Designing a minibinder against a Tessaracoccus MmcQ/YjbR family DNA-binding protein

Target sequence: MPHAFDPHHPTLVRVRQLALALPGAAEKLVVGHPAFYTRKVFAYFGMSYKTGDTWTHNPVSVSVLLPDDERLALLEEARCFVPGYIGPAGFVGVLLDDATDWEEIGELLEESFRLTAGARLVAALDGRHRSS

Starting binder: MENIFVEFEDKEEAREFLKKLVEKVFPDAELKEYDHPNVIINVYTKNYGANAILYYDEEKGKYVVEIFDYDENEILKALKTKKLKEFLR

The two are predicted to dock like this:
């Protein structure tokens, strides 16, 4: 699959910076979409979604894995969506624009990382927080 | 871990490969078919995301199964017999 986004798209660059700051995080393409992973993917950029019968293709967005209650609470917000393909696995998408609270995005990325990275990498992150 | 790509010219061959992949490699996975133009089927487990996606690559003119977020030991077992495609035929 060719790239769904310019690798230098400014919003993608911001998401990449936040995601790759997490211990052991790396980047790959999944079905042409940027994905950030350790053992498993914890964030996807630009996943398409369906509303009714209409697809919104490759929105500027980040999708993260969250506990069901937190995901369902976020899905009540207009900026959030159930991403195609990965939604059934527990991912929630967040549209990104000039109003985006980037501290919130960083916290969502960290939470998804904590669910996916395993105990060693989570402990590494906790050590950084105590040292910083 | 790097994603695995298996290419097919025939859509039904790709679909059958994916069904066998679920049967032999991801037995607890579910299949979901899409009406999206470029994604046809995804295979996912309820734990931590999707495992494989069947899509049409317009630039190559081919159907592709892209395997990601997989248990490396299960994939390595499948690969011992040759190419994964040949294993699942």
């Amino acid at each position: 699959m060719p790239h769904a986004f310019d690798p230098h798209h400014p919003t993608l660059v911001r998401v990449r910076q936040l995601a790759l700051a997490l211990p052991g995080a790396a980047e790959k393409l999944v079905v042409g979409h940027p994905a950030f992973y350790t053992r498993k993917v914890f964030a996807y950029f630009g996943m398409s979604y369906k509303t009714g019968d209409t697809w919104t293709h490759n929105p500027v967005s980040v999708s993260v894995l969250l506990p069901d209650d937190e995901r369902l609470a976020l899905l009540e917000e207009a900026r959030c969506f159930v991403p195609g393909y990965i939604g059934p696995a527990g991912f929630v998408g967040v549209l990104l624009d000039d109003a985006t609270d980037w501290e919130e995005i960083g916290e969502l990325l960290e939470e998804s990382f904590r669910l996916t990275a395993g105990a060693r990498l989570v402990a590494a992150l906790d050590g950084r927080h105590r040292s910083s | 871990m790097e994603n695995i790509f298996v290419e097919f010219e025939d859509k039904e061959e790709a679909r059958e490969f994916l069904k066998k992949l679920v049967e032999k490699v991801f037995p607890d996975a579910e299949l979901k078919e899409y009406d999206h133009p470029n994604v046809i089927i995804n295979v996912y487990t309820k734990n931590y995301g999707a495992n494989a996606i069947l899509y049409y690559d317009e630039e190559k003119g081919k159907y592709v199964v892209e395997i990601f977020d997989y248990d490396e030991n299960e994939i390595l077992k499948a690969l011992k017999t040759k190419k994964l495609k040949e294993f699942l035929r």

Every structure and binding outcome described here is computed rather than measured.

Trial 1. Tyr34Leu/Ile53Val/Tyr55Leu is a predicted gain over the starting binder. Each side chain shrinks and sheds a target contact: Leu34 keeps Tyr85 but loses Trp55, Val53 keeps Tyr85 but loses Val31, and Leu55 keeps Val31 but loses Met1. Meanwhile, binder Asp35 gains a backbone hydrogen bond to target Trp55, binder Pro37 settles against that tryptophan, and binder His36 reaches target Tyr85. The trimming may let this loop sit closer. All three substitutions are carried forward in the new parent.

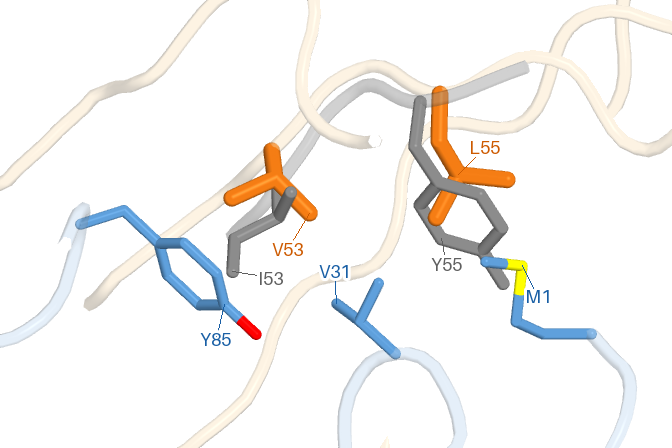
Tyr55Leu and Ile53Val near target Met1, Val31 and Tyr85, with old side chains in gray, new ones in orange and target residues in blue. Only one of the repeated predictions is pictured each time, with dashes for its possible hydrogen bonds; a bond that most other predictions lack is treated as absent in the text.

Trial 2. Asp35Asn/Asn51Pro/Glu59Arg scores far below the parent, which is kept. No reliable binding arrangement emerges. Binder Asp35 had a salt bridge with target Lys50 that neutral asparagine cannot reproduce, while binder Asn51 had no consistent contact and Glu59 only grazed target Pro2. Position 51 lies in a strand, however, where proline removes a backbone hydrogen bond donor and could disturb the fold.

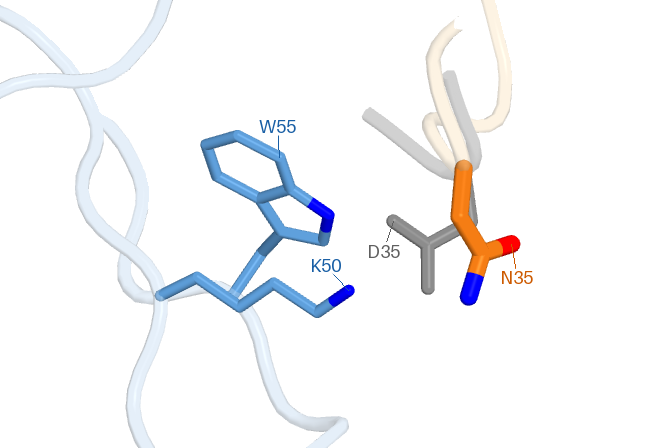
Asp35Asn with target Lys50 and Trp55.

Trial 3. Pro37His/Asn51Leu is strongly disfavored by the calculation and is dropped. The parent's Pro37 rests against target Trp55 and His57, whereas the variant cannot be placed with confidence. Proline both stiffens a loop and fits well against aromatic rings, so histidine may sacrifice shape and packing together.

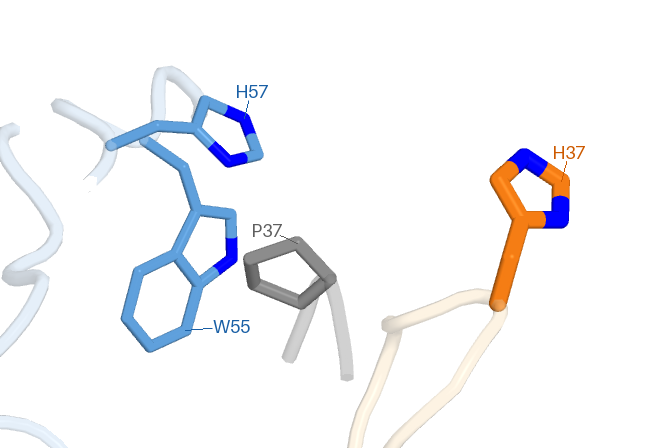
Pro37His, overlaid on the parent's pose, with target Trp55 and His57.

Trial 4. Asp35Glu/His36Gly is a predicted loss, so the parent stands. Binder Glu35 keeps neither the salt bridge to target Lys50 nor the backbone hydrogen bond to Trp55. Binder His36 lay against target Trp55 and Tyr85, but glycine, with no side chain, only brushes Trp55. Binder Val53 and Phe68 also leave target Tyr85, suggesting a wider loosening.

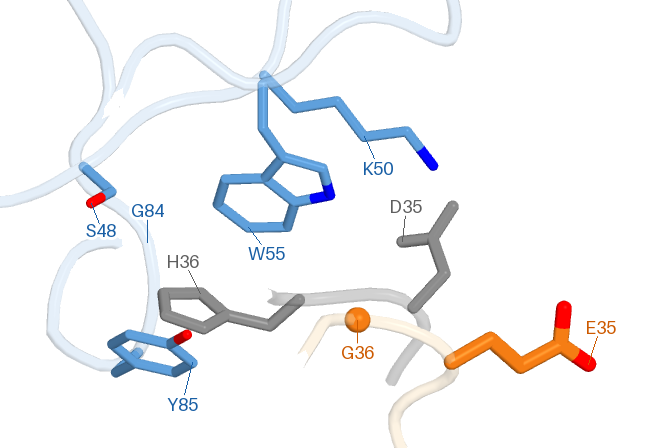
His36Gly and Asp35Glu with target Lys50, Trp55 and Tyr85.

Trial 5. Asp35Glu/Asn51Leu is predicted to be neutral and is not adopted. Binder Glu35 again lacks the bridge to target Lys50, Leu51 makes no lasting contact, and Phe68 trades packing on target Tyr85 for a backbone hydrogen bond to Lys28. The salt bridge therefore looks dispensable. Since these substitutions are tolerated together, suspicion falls on Pro37His in trial 3 and His36Gly in trial 4.

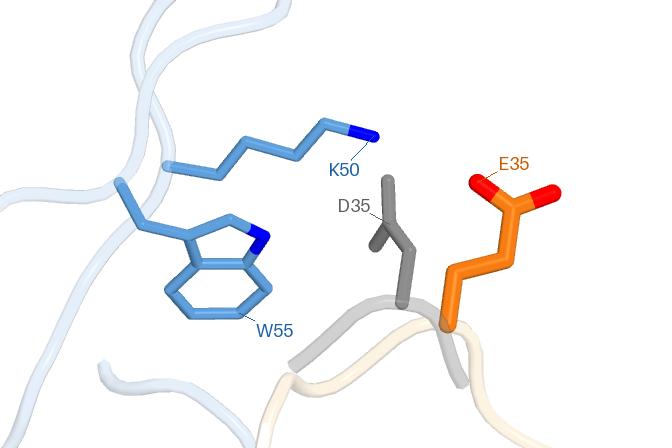
Asp35Glu with target Lys50 and Trp55.

Trial 6. Pro37Leu/Leu55Val/Tyr70Asp brings a large predicted loss and is discarded. The model finds no convincing complex. The binder gives up the proline that met target Trp55 and His57 and shortens the side chain that reached target Val31; its Tyr70 had no stable contact. Proline again seems important, though the other substitutions could contribute.

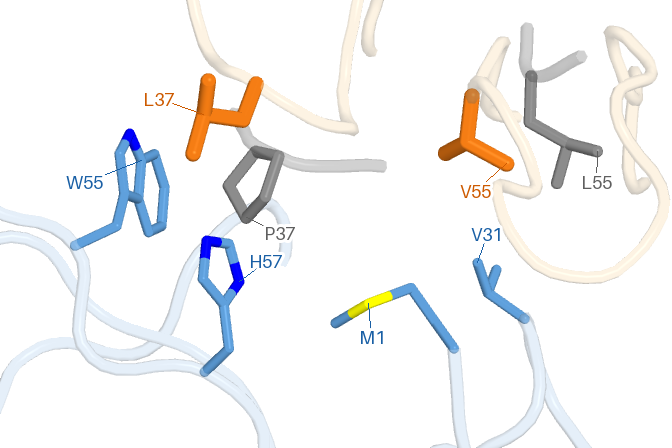
Pro37Leu and Leu55Val with target Met1, Val31, Trp55 and His57.

Trial 7. Leu55Tyr/Glu66Asn is strongly favored by the calculation. The restored binder Tyr55 spans target Met1 and Val31, where leucine reached only Val31. Binder Asn66 gives up glutamate's hydrogen bond to the target Val31 backbone and just skims Val30 and Val31. Elsewhere, binder Tyr48 packs against target Leu65, and Phe68 gains a backbone hydrogen bond to target Lys28. Broader aromatic coverage and removing a charge beside two valines could both help. This becomes the parent.

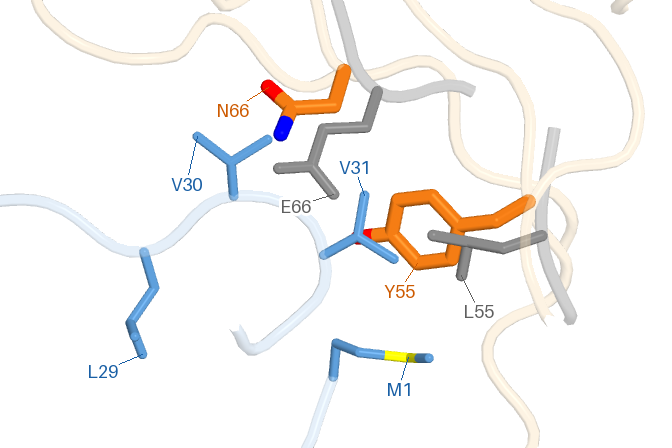
Glu66Asn and Leu55Tyr with target Met1, Val30 and Val31.

Trial 8. Asn3Ile/Val39Ile/Asp69Ile is predicted to be highly deleterious, and the parent is retained. No dependable pose remains. Binder Asn3 hydrogen-bonded to target Lys28 and the Leu29 backbone, while binder Asp69 paired with target Lys40 and hydrogen-bonded to the Val41 backbone. An isoleucine side chain can do none of this. At binder position 39, it also adds bulk beside target Tyr85.

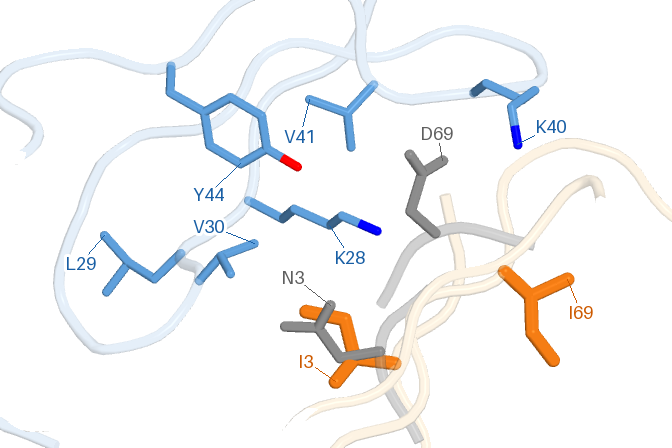
Asn3Ile and Asp69Ile, overlaid on the parent's pose, with target Lys28, Leu29, Lys40 and Val41.

Trial 9. With Asp69Glu/Asp71Arg, the design scores well below the parent and is set aside. Both binder aspartates formed salt bridges with target Lys40, and the variant has no trustworthy placement. Arginine brings a like charge toward that lysine, while the longer glutamate may be poorly positioned to bond to the target Val41 backbone.

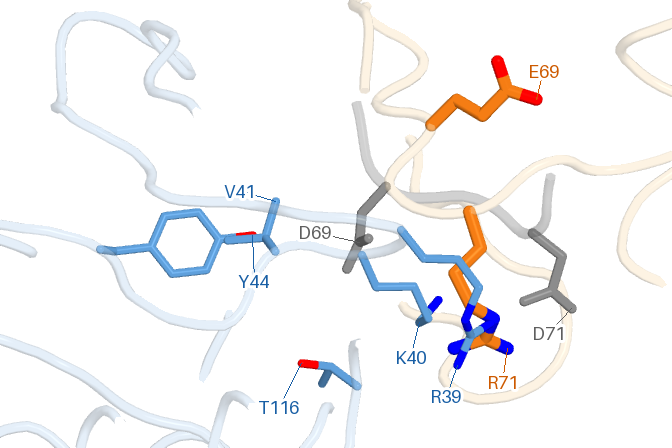
Asp69Glu and Asp71Arg, overlaid on the parent's pose, with target Arg39, Lys40 and Val41.

Trial 10. His36Trp/Asp69Gln is a large predicted loss and goes no further. Binder Trp36 keeps histidine's contacts with target Trp55, Gly84 and Tyr85 and adds Met47 and Ser48. But the binder shifts, and its Val39 leaves target Tyr85. Binder Gln69 still bonds to the target Val41 backbone but loses the Lys40 salt bridge. The extra surface apparently cannot offset the displacement, the missing charge, or both.

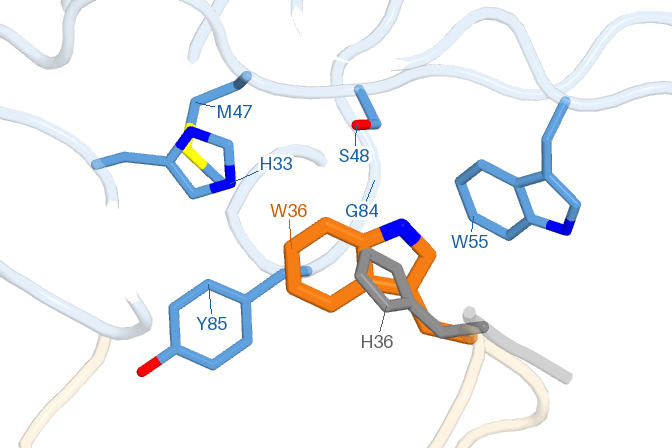
His36Trp with target Met47, Ser48, Trp55, Gly84 and Tyr85.

Trial 11. The calculation strongly disfavors Asn3Glu/Val39Gly/Asn42Thr, leaving the parent in place. The binding geometry becomes uncertain. Binder Val39 and Asn42 both leaned on target Tyr85, and Asn42 also hydrogen-bonded to its backbone; glycine and the shorter threonine probably undercut that support. Binder Glu3 might pair with target Lys28, but it lacks asparagine's hydrogen bond donor.

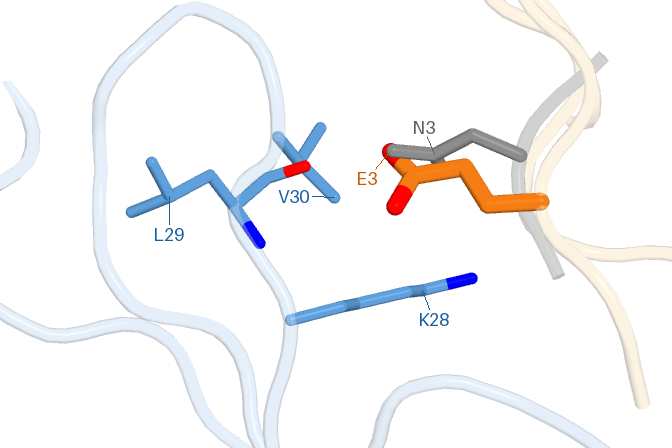
Asn3Glu with target Lys28, Leu29 and Val30.

Trial 12. Asn38Gln/Tyr48Asp/Tyr55Leu falls far below the parent in the calculation and is rejected. No clear docking is found. In the parent, binder Asn38 touches target Met1, Tyr48 meets target Leu65, and Tyr55 covers target Met1 and Val31. Removing both rings may cost too much packing, but Leu55 was workable in earlier parents, so the cause is unresolved.

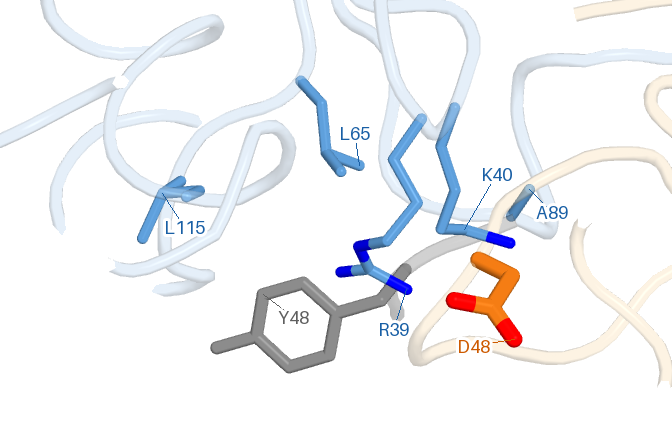
Tyr48Asp, overlaid on the parent's pose, with target Lys40, Leu65 and Ala89.

Trial 13. Tyr48His/Asn66His is predicted to be severely deleterious and is not kept. The complex is no longer confidently modelled. A smaller, more polar ring replaces the binder tyrosine beside target Leu65, and a bulkier residue replaces the asparagine skimming target Val30 and Val31. Lost packing or crowding is plausible, though these modest contacts hardly explain so large a drop.

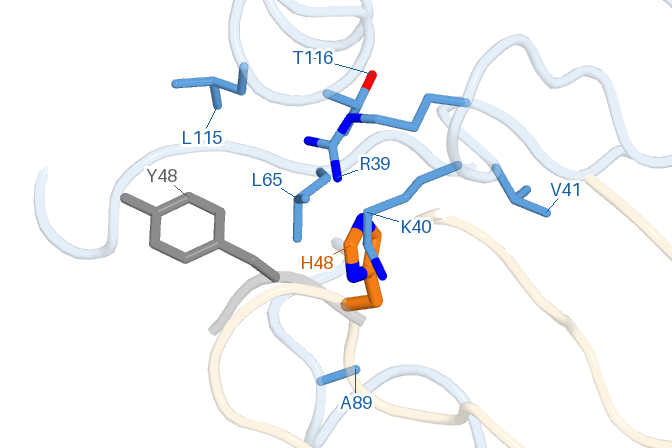
Tyr48His, overlaid on the parent's pose, with target Lys40, Leu65 and Ala89.

Trial 14. For Asn3Arg/Asp71Gln, the predicted loss is large, and the parent stays. The variant finds no credible pose. Binder Arg3 puts a positive charge where asparagine bonded to target Lys28, and Gln71 removes a negative partner from target Lys40. Both changes seem ill suited to these basic residues.

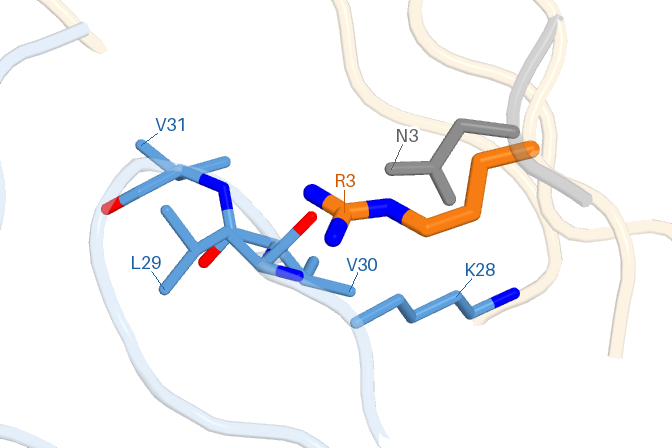
Asn3Arg, overlaid on the parent's pose, with target Lys28 and Leu29.

Trial 15. Pro37Asp/Tyr44Leu is heavily disfavored by the calculation and is abandoned. Its position on the target is unresolved. The parent has binder Pro37 against target Trp55 and His57, and binder Tyr44 against target Pro88. Proline and aromatic rings pack well together, and these substitutions remove that pairing at both sites.

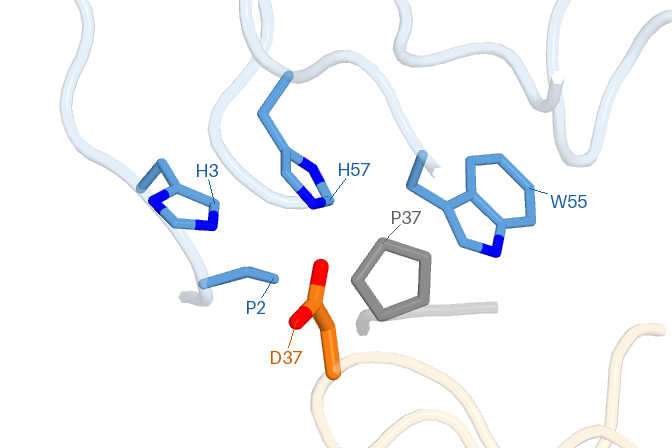
Pro37Asp with target Trp55 and His57.

Trial 16. Val39Gln/Tyr44Phe/Lys46Leu scores far below the parent, which carries on. No pose is well supported. Binder Phe44 keeps the ring that faced target Pro88 but lacks the hydroxyl, and binder Lys46 had only grazed target Pro88 and Ala89. Putting polar glutamine where valine met target Tyr85 is a reasonable suspect, though its effect is not isolated.

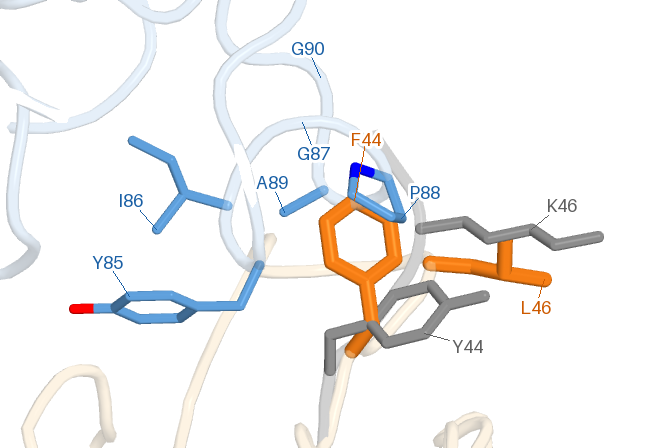
Tyr44Phe and Lys46Leu, overlaid on the parent's pose, with target Pro88 and Ala89.

Trial 17. Asn3Gln/Asp71Glu produces a steep predicted loss and is passed over. Each side chain keeps its chemistry and grows by one carbon, yet the binder cannot be reliably positioned. This suggests that reach matters for binder Asn3 at target Lys28 and Leu29, for binder Asp71 at target Lys40, or for both.

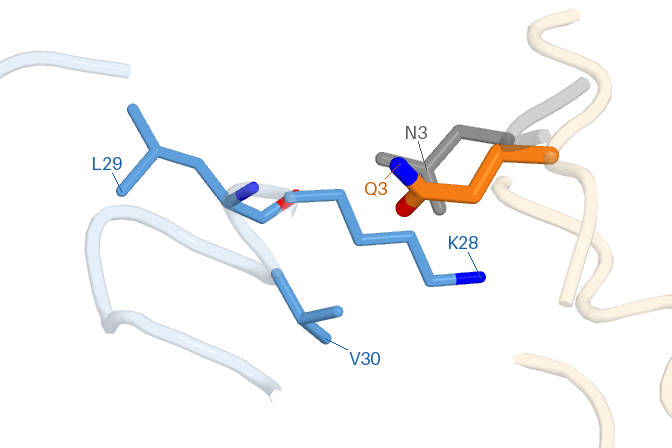
Asn3Gln, overlaid on the parent's pose, with target Lys28 and Leu29.

Trial 18. Asn3Asp/Tyr48His/Phe68Leu is predicted to be strongly deleterious, so the parent is unchanged. Binder Asp3 forms a salt bridge with target Lys28 but loses the hydrogen bond to the Leu29 backbone. Binder His48 packs on target Lys40 instead of Leu65. Binder Leu68 keeps target Val30 but loses phenylalanine's contacts with target Tyr44 and Tyr85 and the backbone hydrogen bond to Lys28. New charge pairs, including binder Lys46 with target Asp68, apparently do not compensate.

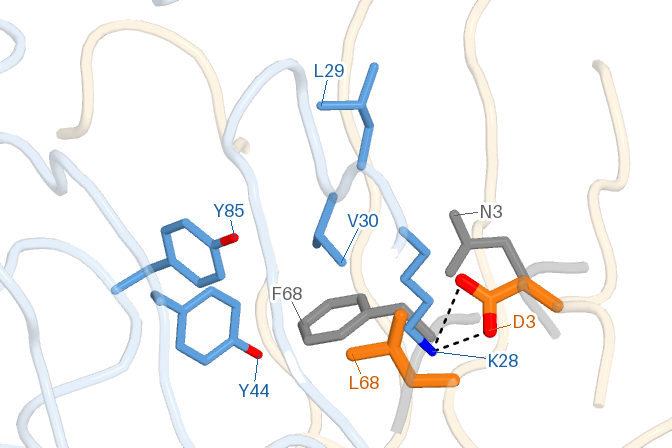
Phe68Leu and Asn3Asp with target Lys28, Leu29, Val30, Tyr44 and Tyr85.

Trial 19. Thr45Glu/Tyr48Glu is predicted to be beneficial and becomes the parent. Binder Glu45, like the threonine, only brushes target Ala89. Binder Glu48 exchanges packing on target Leu65 for backbone hydrogen bonds with Lys40 and Ala89. Binder Gly49 also bonds backbone to backbone with target Ala89, and binder Asn47 hydrogen-bonds to target Asp68. This network may outweigh the lost packing, which includes that of binder Phe68 on target Tyr44 and Tyr85.

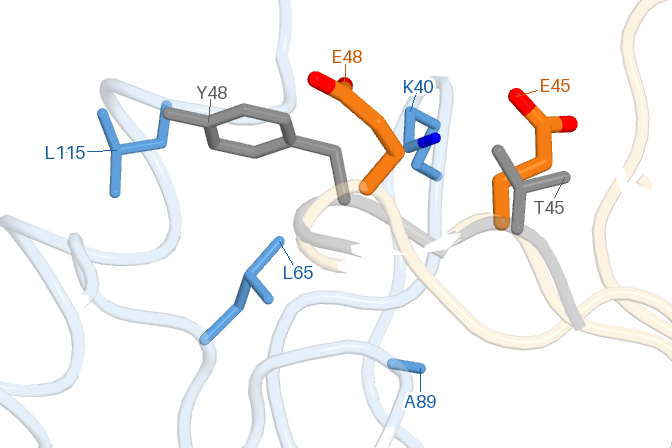
Tyr48Glu and Thr45Glu with target Lys40, Leu65 and Ala89.

The best design is the one from trial 19. It carries Tyr34Leu/Thr45Glu/Tyr48Glu/Ile53Val/Glu66Asn, scores far above the starting binder and has a confidently predicted interface.

Final binder: MENIFVEFEDKEEAREFLKKLVEKVFPDAELKELDHPNVIINVYEKNEGANAVLYYDEEKGKYVVNIFDYDENEILKALKTKKLKEFLR

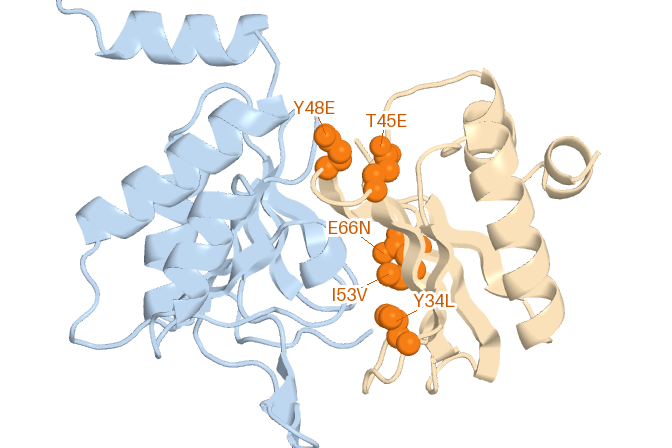
The final complex, with the target in pale blue, the binder in pale orange and side chains that differ from the start as orange spheres.

What does this target want? Around its Trp55 and Tyr85, the predictions favor compact packing from binder Leu34, His36, Pro37, Val39 and Val53, with Asn42 bonding to the target's backbone. They favor binder tyrosines at 44 and 55, facing target Pro88 and Met1 respectively, and binder Phe68 against target Val30.

The preferred polar contacts come largely from short side chains: binder Asn3 at target Lys28 and Leu29, and binder Asp69 and Asp71 at the target loop spanning Arg39 to Val41. Binder residues 47 to 49, with glutamate at 48, add backbone pairing with target Ala89, and the small, neutral Asn66 suits the spot near target Val30 and Val31.

The calculations disfavor variants that replace binder Asn3 or Pro37, shrink or enlarge His36, alter the length or charge of Asp69 and Asp71, or put proline in the strand at 51. Because substitutions came in groups, each of these preferences remains an inference.